A Nanobody Against a DUF1491 Family Protein from Maritalea

What is the target? It is a DUF1491 family protein from Maritalea, and the sequence shown may be one domain of it. The binder is a nanobody, a single antibody domain that makes contact mainly through three loops, CDR1, CDR2 and CDR3. Both chains are numbered sequentially from their first residue.

Target sequence: MSRLRSELWVAALVRRLNSVGDFCVVSRKGDKDAGQIWIEIDHLDGRHTLLAPAPANPDATEKEFIARVEAGDGQTVQSRLAKEVEYDPDFWVVSIETRKADLGLKIVSLN

Starting nanobody: EVQLVESGGGVVQPGGSLRLSCVASRITFSSSTMAWYRQTPGNQRDWLATIDDDGETYYADSVKGRFTVSRDNAKNTVYLQMNSLRPEDTALYYCRDFGPRYWGQGTLVTVSS

Structure prediction before any mutation:
């Protein structure tokens, strides 16, 4: 019952990161209610990370993400996002540029 | 395609002010997030300020309180008002459009002590 609409969750993330001096923008708007949220991170050293929603976890108290690209180049991230448009045209992309290791995002493993 | 043209750079004394402009050629400017960056030789570009399509603004800590970003959608222009300039603000200043992710050529700001 406390699940935020995608638009509100994205807005809160953007506001939080920018308030502490990190670059964070919505680079693609998705469905305001239930659009999947993908996050791309430029680590400012040539490495990039792409996060996608993790598989549903009924016990989760926060949104969970899984890395689809880990420390790859920017072209790899852009190619994966372009492919996702073919499967799901209604997803969000939040773009972050930061040297920080911890952004307050719950990243899980598929193991 | 987006073309971005920055202008308004120049030489100013410390404590002075400049207003930079960035004119975008794309007709969908009003729906784009725009940002300002600066770069000194040998360094990566540093983010300074962002303005989204709803007019919300964000600033890097190094310029907060001194710089103000704004937009005029009728003119497809984003502005950076720079006050209380310091020698460390000397740099090439760029705007960026987050749709096609283009960069302009930049406009040079020199703050001479």
């Amino acid at each position: 019952m406390s699940r935020l609409r995608s638009e509100l969750w994205v807005a809160a993330l953007v506001r939080r990161l920018n308030s502490v001096g990190d670059f964070c923008v919505v680079s693609r708007k998705g469905d305001k209610d239930a659009g999947q949220i993908w996050i791309e991170i430029d680590h400012l050293d040539g490495r990039h990370t792409l996060l996608a929603p993790a598989p549903a976890n009924p016990d989760a108290t926060e949104k969970e993400f899984i890395a689809r690209v880990e420390a790859g180049d920017g072209q790899t991230v852009q190619s994966r996002l372009a492919k996702e448009v073919e499967y799901d045209p209604d997803f969000w992309v939040v773009s972050i540029e930061t040297r920080k290791a911890d952004l307050g995002l719950k990243i899980v493993s598929l193991n | 395609e987006v073309q971005l043209v920055e202008s308004g750079g120049g030489v100013v004394q410390p404590g002075g002010s400049l207003r930079l402009s960035c004119v975008a050629s794309r007709i969908t400017f009003s729906s784009s997030t725009m940002a300002w960056y600066r770069q000194t030789p040998g360094n990566q570009r540093d983010w300074l300020a962002t303005i989204d399509d709803d007019g919300e603004t964000y600033y890097a800590d190094s310029v907060k309180g001194r710089f103000t970003v704004s937009r005029d959608n009728a003119k497809n222009t984003v502005y950076l008002q720079m006050n209380s300039l310091r020698p460390e603000d000397t740099a090439l200043y760029y705007c960026r459009d987050f749709g096609p992710r283009y960069w302009g050529q930049g406009t040079l700001v020199t703050v001479s002590s």

What does the site look like? Its middle is a strand carrying F23, V25 and V26, with S27 and S95 close by. Around this greasy strip lie charges of both signs: E40 and E97 are acidic, while R15, K29 and R99 are basic. V14 and N18 sit on a helix at one edge.

How does the starting nanobody meet it? In CDR3, F98 covers F23 and V25, R96 forms a salt bridge with E97, and R101 forms one with E40. In CDR2, D53 pairs with K29, and Y58 lies against V14 and N18. T33 of CDR1 touches V25. From the framework, W47 reaches F23, Y37 contacts and hydrogen-bonds E97, and Q44 hydrogen-bonds R99 and the backbone of L44.

How are designs compared? Each is set against the incumbent, the best design so far, which at first is the starting nanobody. Structures and gains or losses in binding are all a model's computed expectations; none has been observed in an experiment.

What happens with F98P + R101K, two substitutions in CDR3?

Result: the pair is predicted to be highly damaging, and the incumbent stays. F98 had covered F23 and V25, and R101 had paired with E40; the model places neither replacement with confidence. Proline lacks the aromatic ring, which may explain much of the loss, since lysine at least keeps the positive charge. The two effects are not separated here.

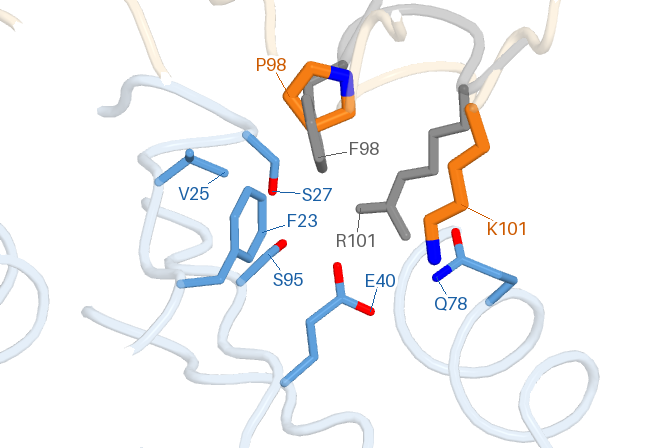
Close-up of F98P and R101K laid onto the earlier design's pose, with old side chains gray, new ones orange and target residues, including F23, V25 and E40, blue. Dashes in these pictures mark polar contacts in a single prediction; the text counts only contacts that most of the models share.

What if both CDR3 arginines change, as R96H + R101A?

Result: this design is predicted to bind far worse, so the incumbent is kept. R96 had a salt bridge with E97 and R101 one with E40, and neither new side chain has a reliable predicted position. Alanine has no charge and histidine is at best weakly charged, so the likely problem is two acidic target residues left without strong partners.

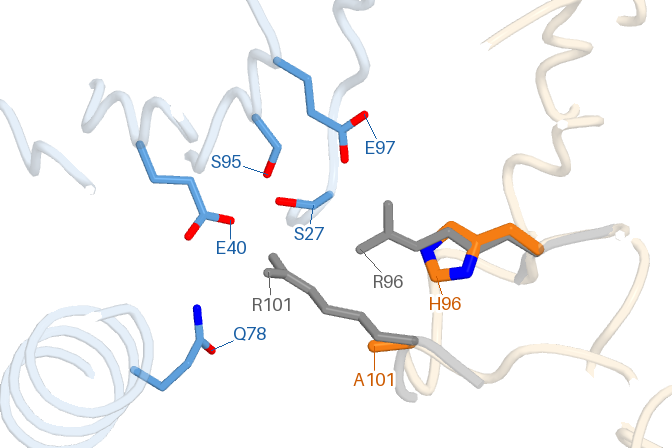
Close-up of R96H and R101A laid onto the earlier design's pose, near target residues E40, S95 and E97.

Does a larger aromatic ring suit the middle of CDR3, as in F98W?

Result: yes, F98W is predicted to strengthen binding, and it becomes part of the incumbent. F98 touched F23 and V25; W98 keeps both and adds S95. The wider ring system probably covers more of the surface around the greasy strip.

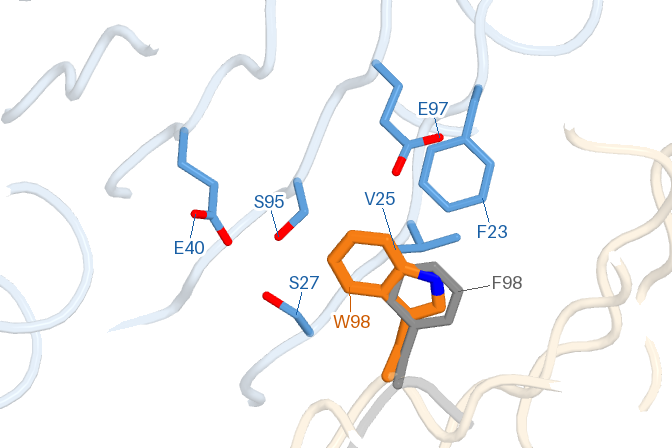
Close-up of F98W, with target residues F23, V25 and S95 among those drawn.

What do R96S + G99E do, again in CDR3?

Result: together they are expected to hurt binding badly, and the incumbent, now with W98, is unchanged. R96 had paired with E97, while G99 only grazed S27; the model is unsure where S96 and E99 would go. The design swaps a positive charge for a neutral side chain and adds a negative one near acidic E40 and E97, a plausible reason for the loss, though neither substitution is tested alone.

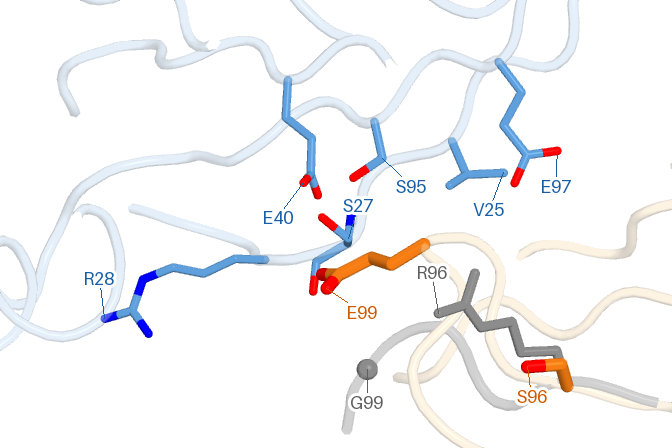
Close-up of R96S and G99E laid onto the earlier design's pose, near target residues S27, E40 and E97.

Can CDR2 do without a hydroxyl, as in Y58F?

Result: Y58F is predicted to weaken binding, and it is not carried forward. Y58 lay against V14 and N18, whereas F58 keeps only N18. A new salt bridge between the binder's E56 and the target's R15 does not make up the difference. The lost contact with V14 may be part of the cause.

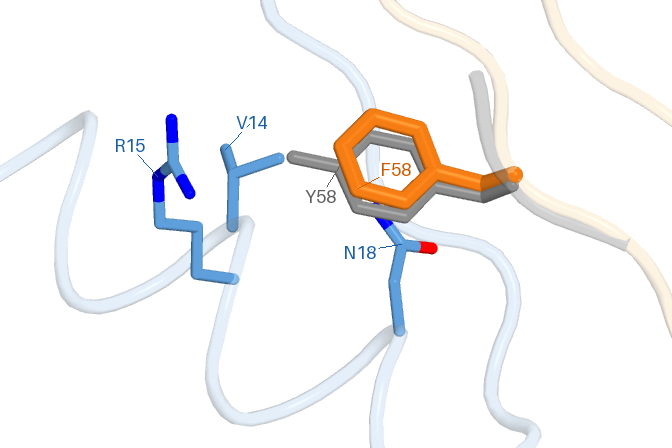
Close-up of Y58F beside target residues V14, R15 and N18.

What does a positive charge in CDR1 do, as in S30R?

Result: S30R is predicted to be tolerated, with binding about the same, and the incumbent keeps S30. Neither the serine nor the arginine holds a steady contact with the target, which fits the absence of any clear effect.

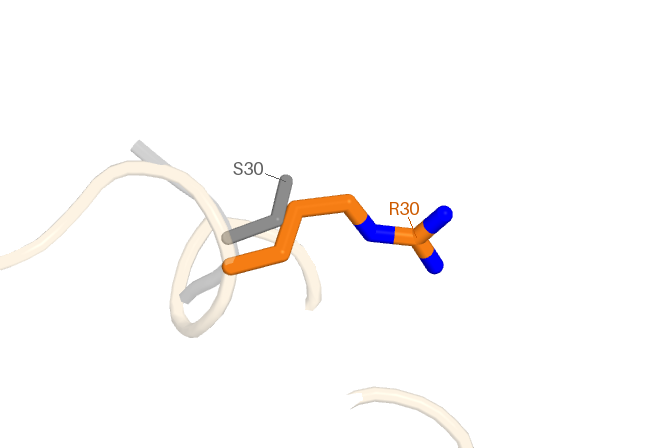
Close-up of S30R, with no target residue close enough to be drawn.

And T28S, a small trim elsewhere in CDR1?

Result: no real change is predicted, and T28 remains. Both side chains are small and polar, and neither holds a lasting contact with the target. This position appears to lie outside the working interface.

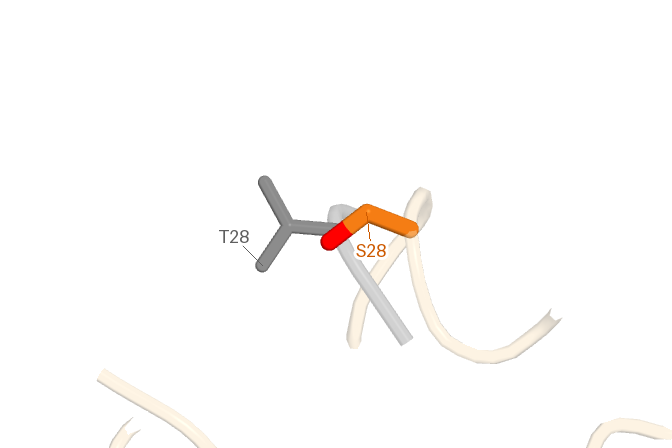
Close-up of T28S, with no target residue close enough to be drawn.

Could tyrosine replace the tryptophan in CDR3, as in W98Y?

Result: W98Y is predicted to be severely damaging, and W98 stays. The tryptophan contacts F23, V25 and S95; the tyrosine has no dependable predicted placement. Since phenylalanine served here in the starting nanobody, a smaller ring alone is not an obvious explanation. Tyrosine's polar hydroxyl may sit poorly against such a greasy surface.

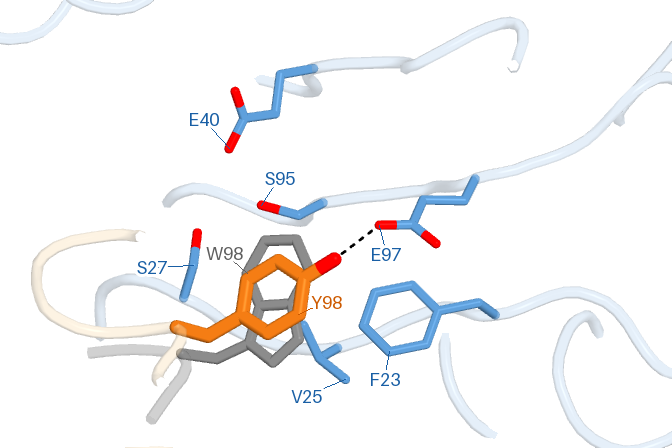
Close-up of W98Y, with target residues F23, V25 and S95 among those drawn.

What about W98F + R101K, which keep an aromatic ring and a positive charge?

Result: the pair is predicted to bind worse, though not drastically so, and the incumbent is retained. F98 still covers F23 and V25 but loses S95. K101 keeps the salt bridge with E40 but loses the hydrogen bond that R101 makes to S27. Y37 no longer lies against E97, while E56 gains a salt bridge with R15. Keeping the general chemistry may limit the damage, but the two substitutions cannot be judged separately.

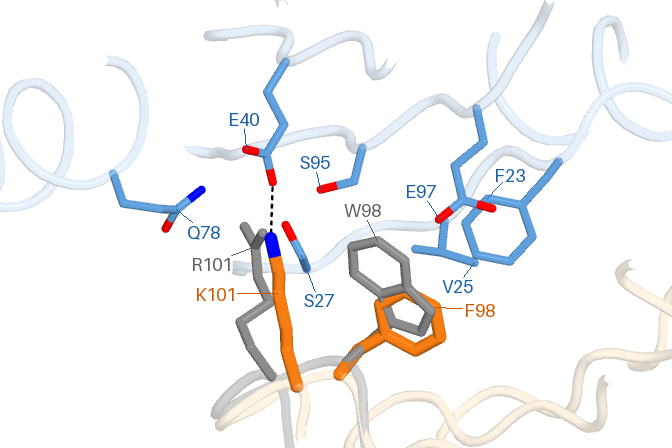
Close-up of W98F and R101K, near target residues V25, S27, E40 and S95.

Will a lysine do in CDR2, as in Y58K?

Result: Y58K is expected to hurt binding severely, so Y58 stays in the incumbent. The tyrosine's contacts with V14 and N18 give way to a lysine whose position the model cannot settle. Lysine has no aromatic ring to lay against this edge, and its positive charge would lie near the target's R15, which likely adds to the difficulty.

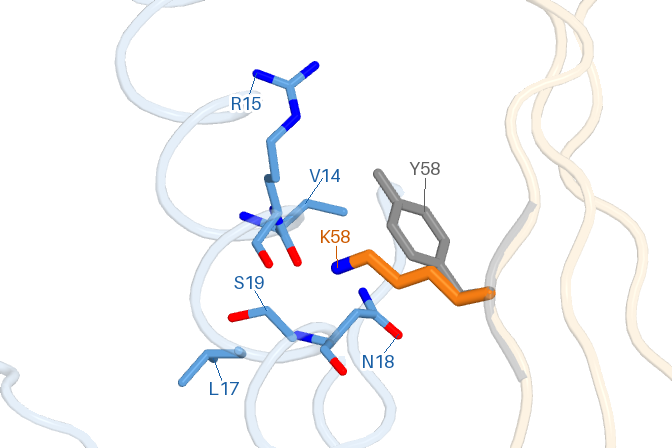
Close-up of Y58K laid onto the earlier design's pose, near target residues V14, R15 and N18.

What if phenylalanine sits in both loops, as Y58F + W98F?

Result: this design is predicted to bind far worse, and neither substitution is kept. Yet F58 holds both V14 and N18, and F98 touches F23, V25 and S27, losing only S95. T33 even gains a hydrogen bond to the backbone of V26, and T50 a contact with V25. The listed contacts do not account for so large a loss.

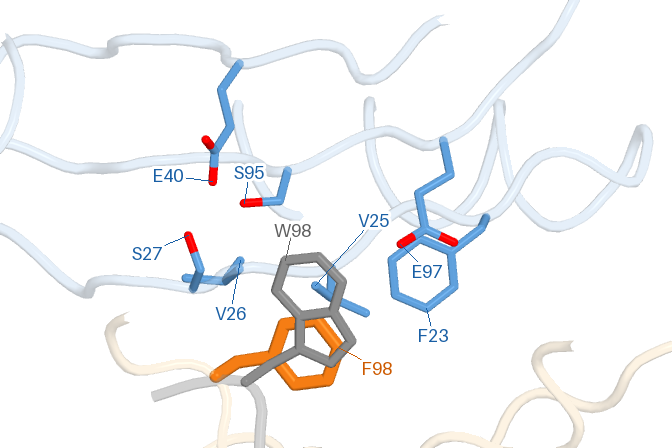
Close-up of W98F, with target residues F23, V25, S27 and S95 among those drawn.

Can more bulk over the strand help, as T33I in CDR1 + T50Y in CDR2?

Result: the pair is predicted to be very damaging, and the incumbent is unchanged. I33 keeps the contact with V25. Y50, replacing a threonine that made only slight contact, touches F23, C24 and V25 and hydrogen-bonds N18 and the backbone of C24. Meanwhile Y37 loses its contact with E97, and Q44 its hydrogen bond to the backbone of L44. The added bulk may disturb how the framework sits, but the pair does not show which substitution is responsible.

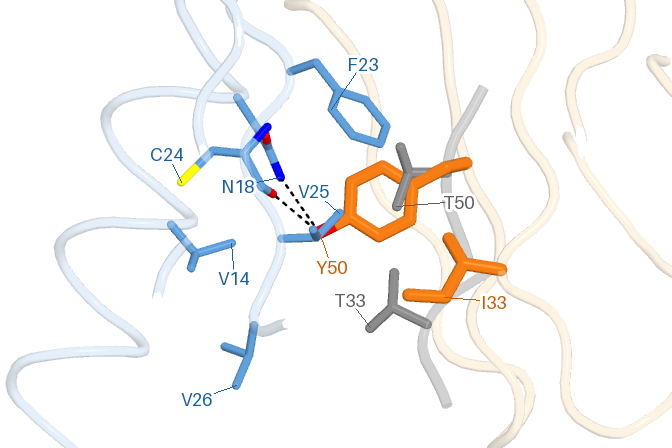
Close-up of T33I and T50Y, near target residues N18, F23, C24 and V25.

What does one extra methyl group do in CDR3, as in G99A?

Result: G99A is predicted to be highly damaging, and the glycine stays. Both G99 and A99 make only slight contact with S27, so the contacts offer no explanation for the size of the effect.

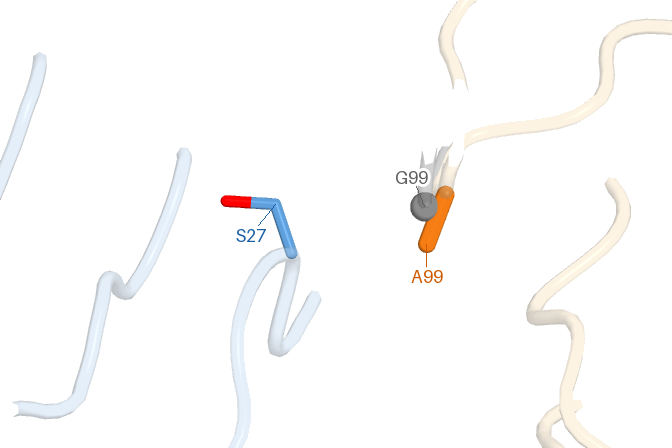
Close-up of G99A beside target residue S27.

Does CDR2 need its acid, as tested by D53G?

Result: D53G is predicted to weaken binding, and D53 is kept. The aspartate forms a salt bridge with K29, while the glycine, with no side chain to offer, makes no steady contact. Q44's hydrogen bond to the backbone of L44 disappears too. Losing the charge pair is a likely cause.

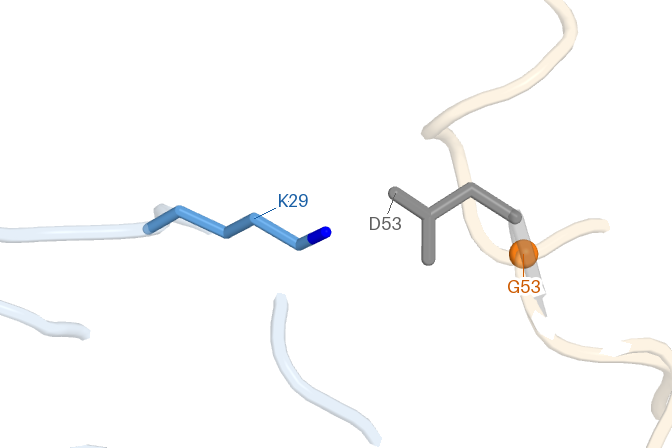
Close-up of D53G beside target residue K29.

Can a short polar residue stand in at the end of CDR3, as in R101T?

Result: R101T is predicted to bind far worse, and R101 remains. The arginine pairs with E40 and hydrogen-bonds S27; the threonine has no trustworthy predicted position. Being shorter and uncharged, it cannot replace the salt bridge, which probably matters a good deal here.

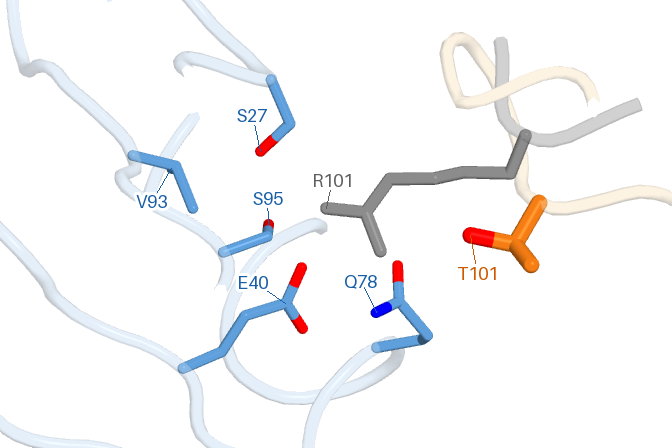
Close-up of R101T, with target residues S27, E40 and S95 among those drawn.

What do Y58F + G99T do, one in CDR2 and one in CDR3?

Result: together they are predicted to be advantageous, and both join W98 in the incumbent. F58 lies against V14, R15 and N18, one neighbor more than Y58 had. T99 settles against S27, which G99 only brushed, and E56 gains a salt bridge with R15. Y58F alone was predicted to be harmful even with that same salt bridge, so T99 seems to make the difference in this pairing, perhaps through its larger side chain. G99T has not been tested alone.

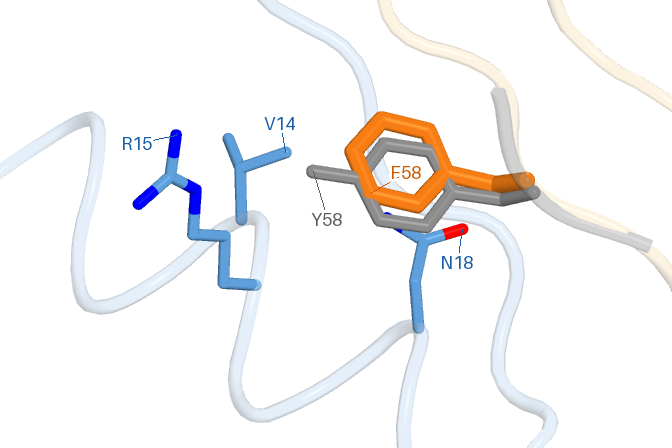
Close-up of Y58F beside target residues V14, R15 and N18.

What happens with S30R + T33I, both in CDR1?

Result: the pair is predicted to be strongly damaging, and the incumbent keeps S30 and T33. R30 again makes no steady contact, and I33 still touches V25. W47 gains contacts with N18 and G21, and Q44 one with R99, but T99 loses S27 and R101 loses its hydrogen bonds to S27 and S95. Because S30R was neutral alone in an earlier incumbent, T33I is the likelier source of harm, though its own contact does not show why.

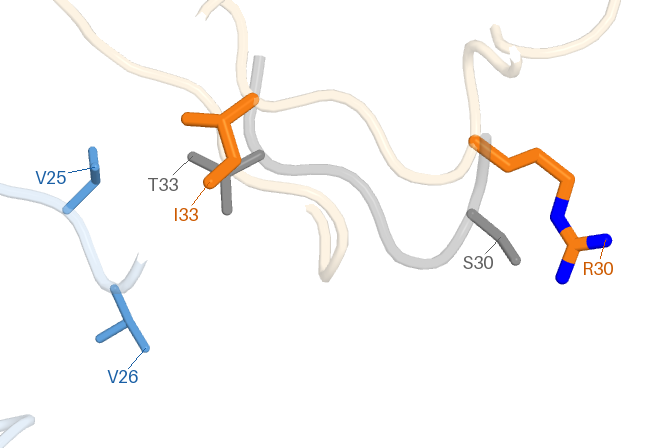
Close-up of S30R and T33I near target residues V25 and V26.

Which design is best overall? It is the incumbent carrying F98W, Y58F and G99T, predicted to bind far better than the starting nanobody. The model has moderate confidence in its interface.

Best design: EVQLVESGGGVVQPGGSLRLSCVASRITFSSSTMAWYRQTPGNQRDWLATIDDDGETFYADSVKGRFTVSRDNAKNTVYLQMNSLRPEDTALYYCRDWTPRYWGQGTLVTVSS

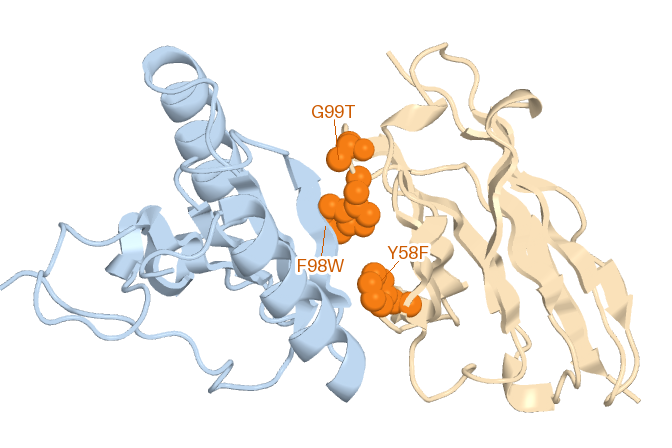
The whole final complex, with the target pale blue, the binder pale orange and the side chains that differ from the start shown as orange spheres.

What does this target want from a binder? The predictions favor a broad aromatic residue at 98 over F23, V25 and S95: tryptophan ranks above phenylalanine, while tyrosine is predicted to fail and proline fares badly in a pair. They favor arginine at 101, facing E40, S27 and S95. Losing its charge is costly in R101T, and lysine appears only in weaker pairs. Arginine at 96, opposite E97, also looks worth keeping, though it was changed only alongside other residues.

In CDR2, an acid at 53 suits K29, and an aromatic ring at 58 suits the edge formed by V14 and N18. Phenylalanine at 58 is favored only together with T99, and lysine is best avoided. Position 99 is sensitive: threonine does well beside F58, alanine is predicted to be harmful, and glutamate does poorly in a pair. Threonine at 33 seems safer than isoleucine, which appears only in failing pairs. Positions 28 and 30 have little predicted influence. More contacts do not guarantee a better prediction, as T33I + T50Y shows, so new bulk is best weighed against what it may disturb elsewhere.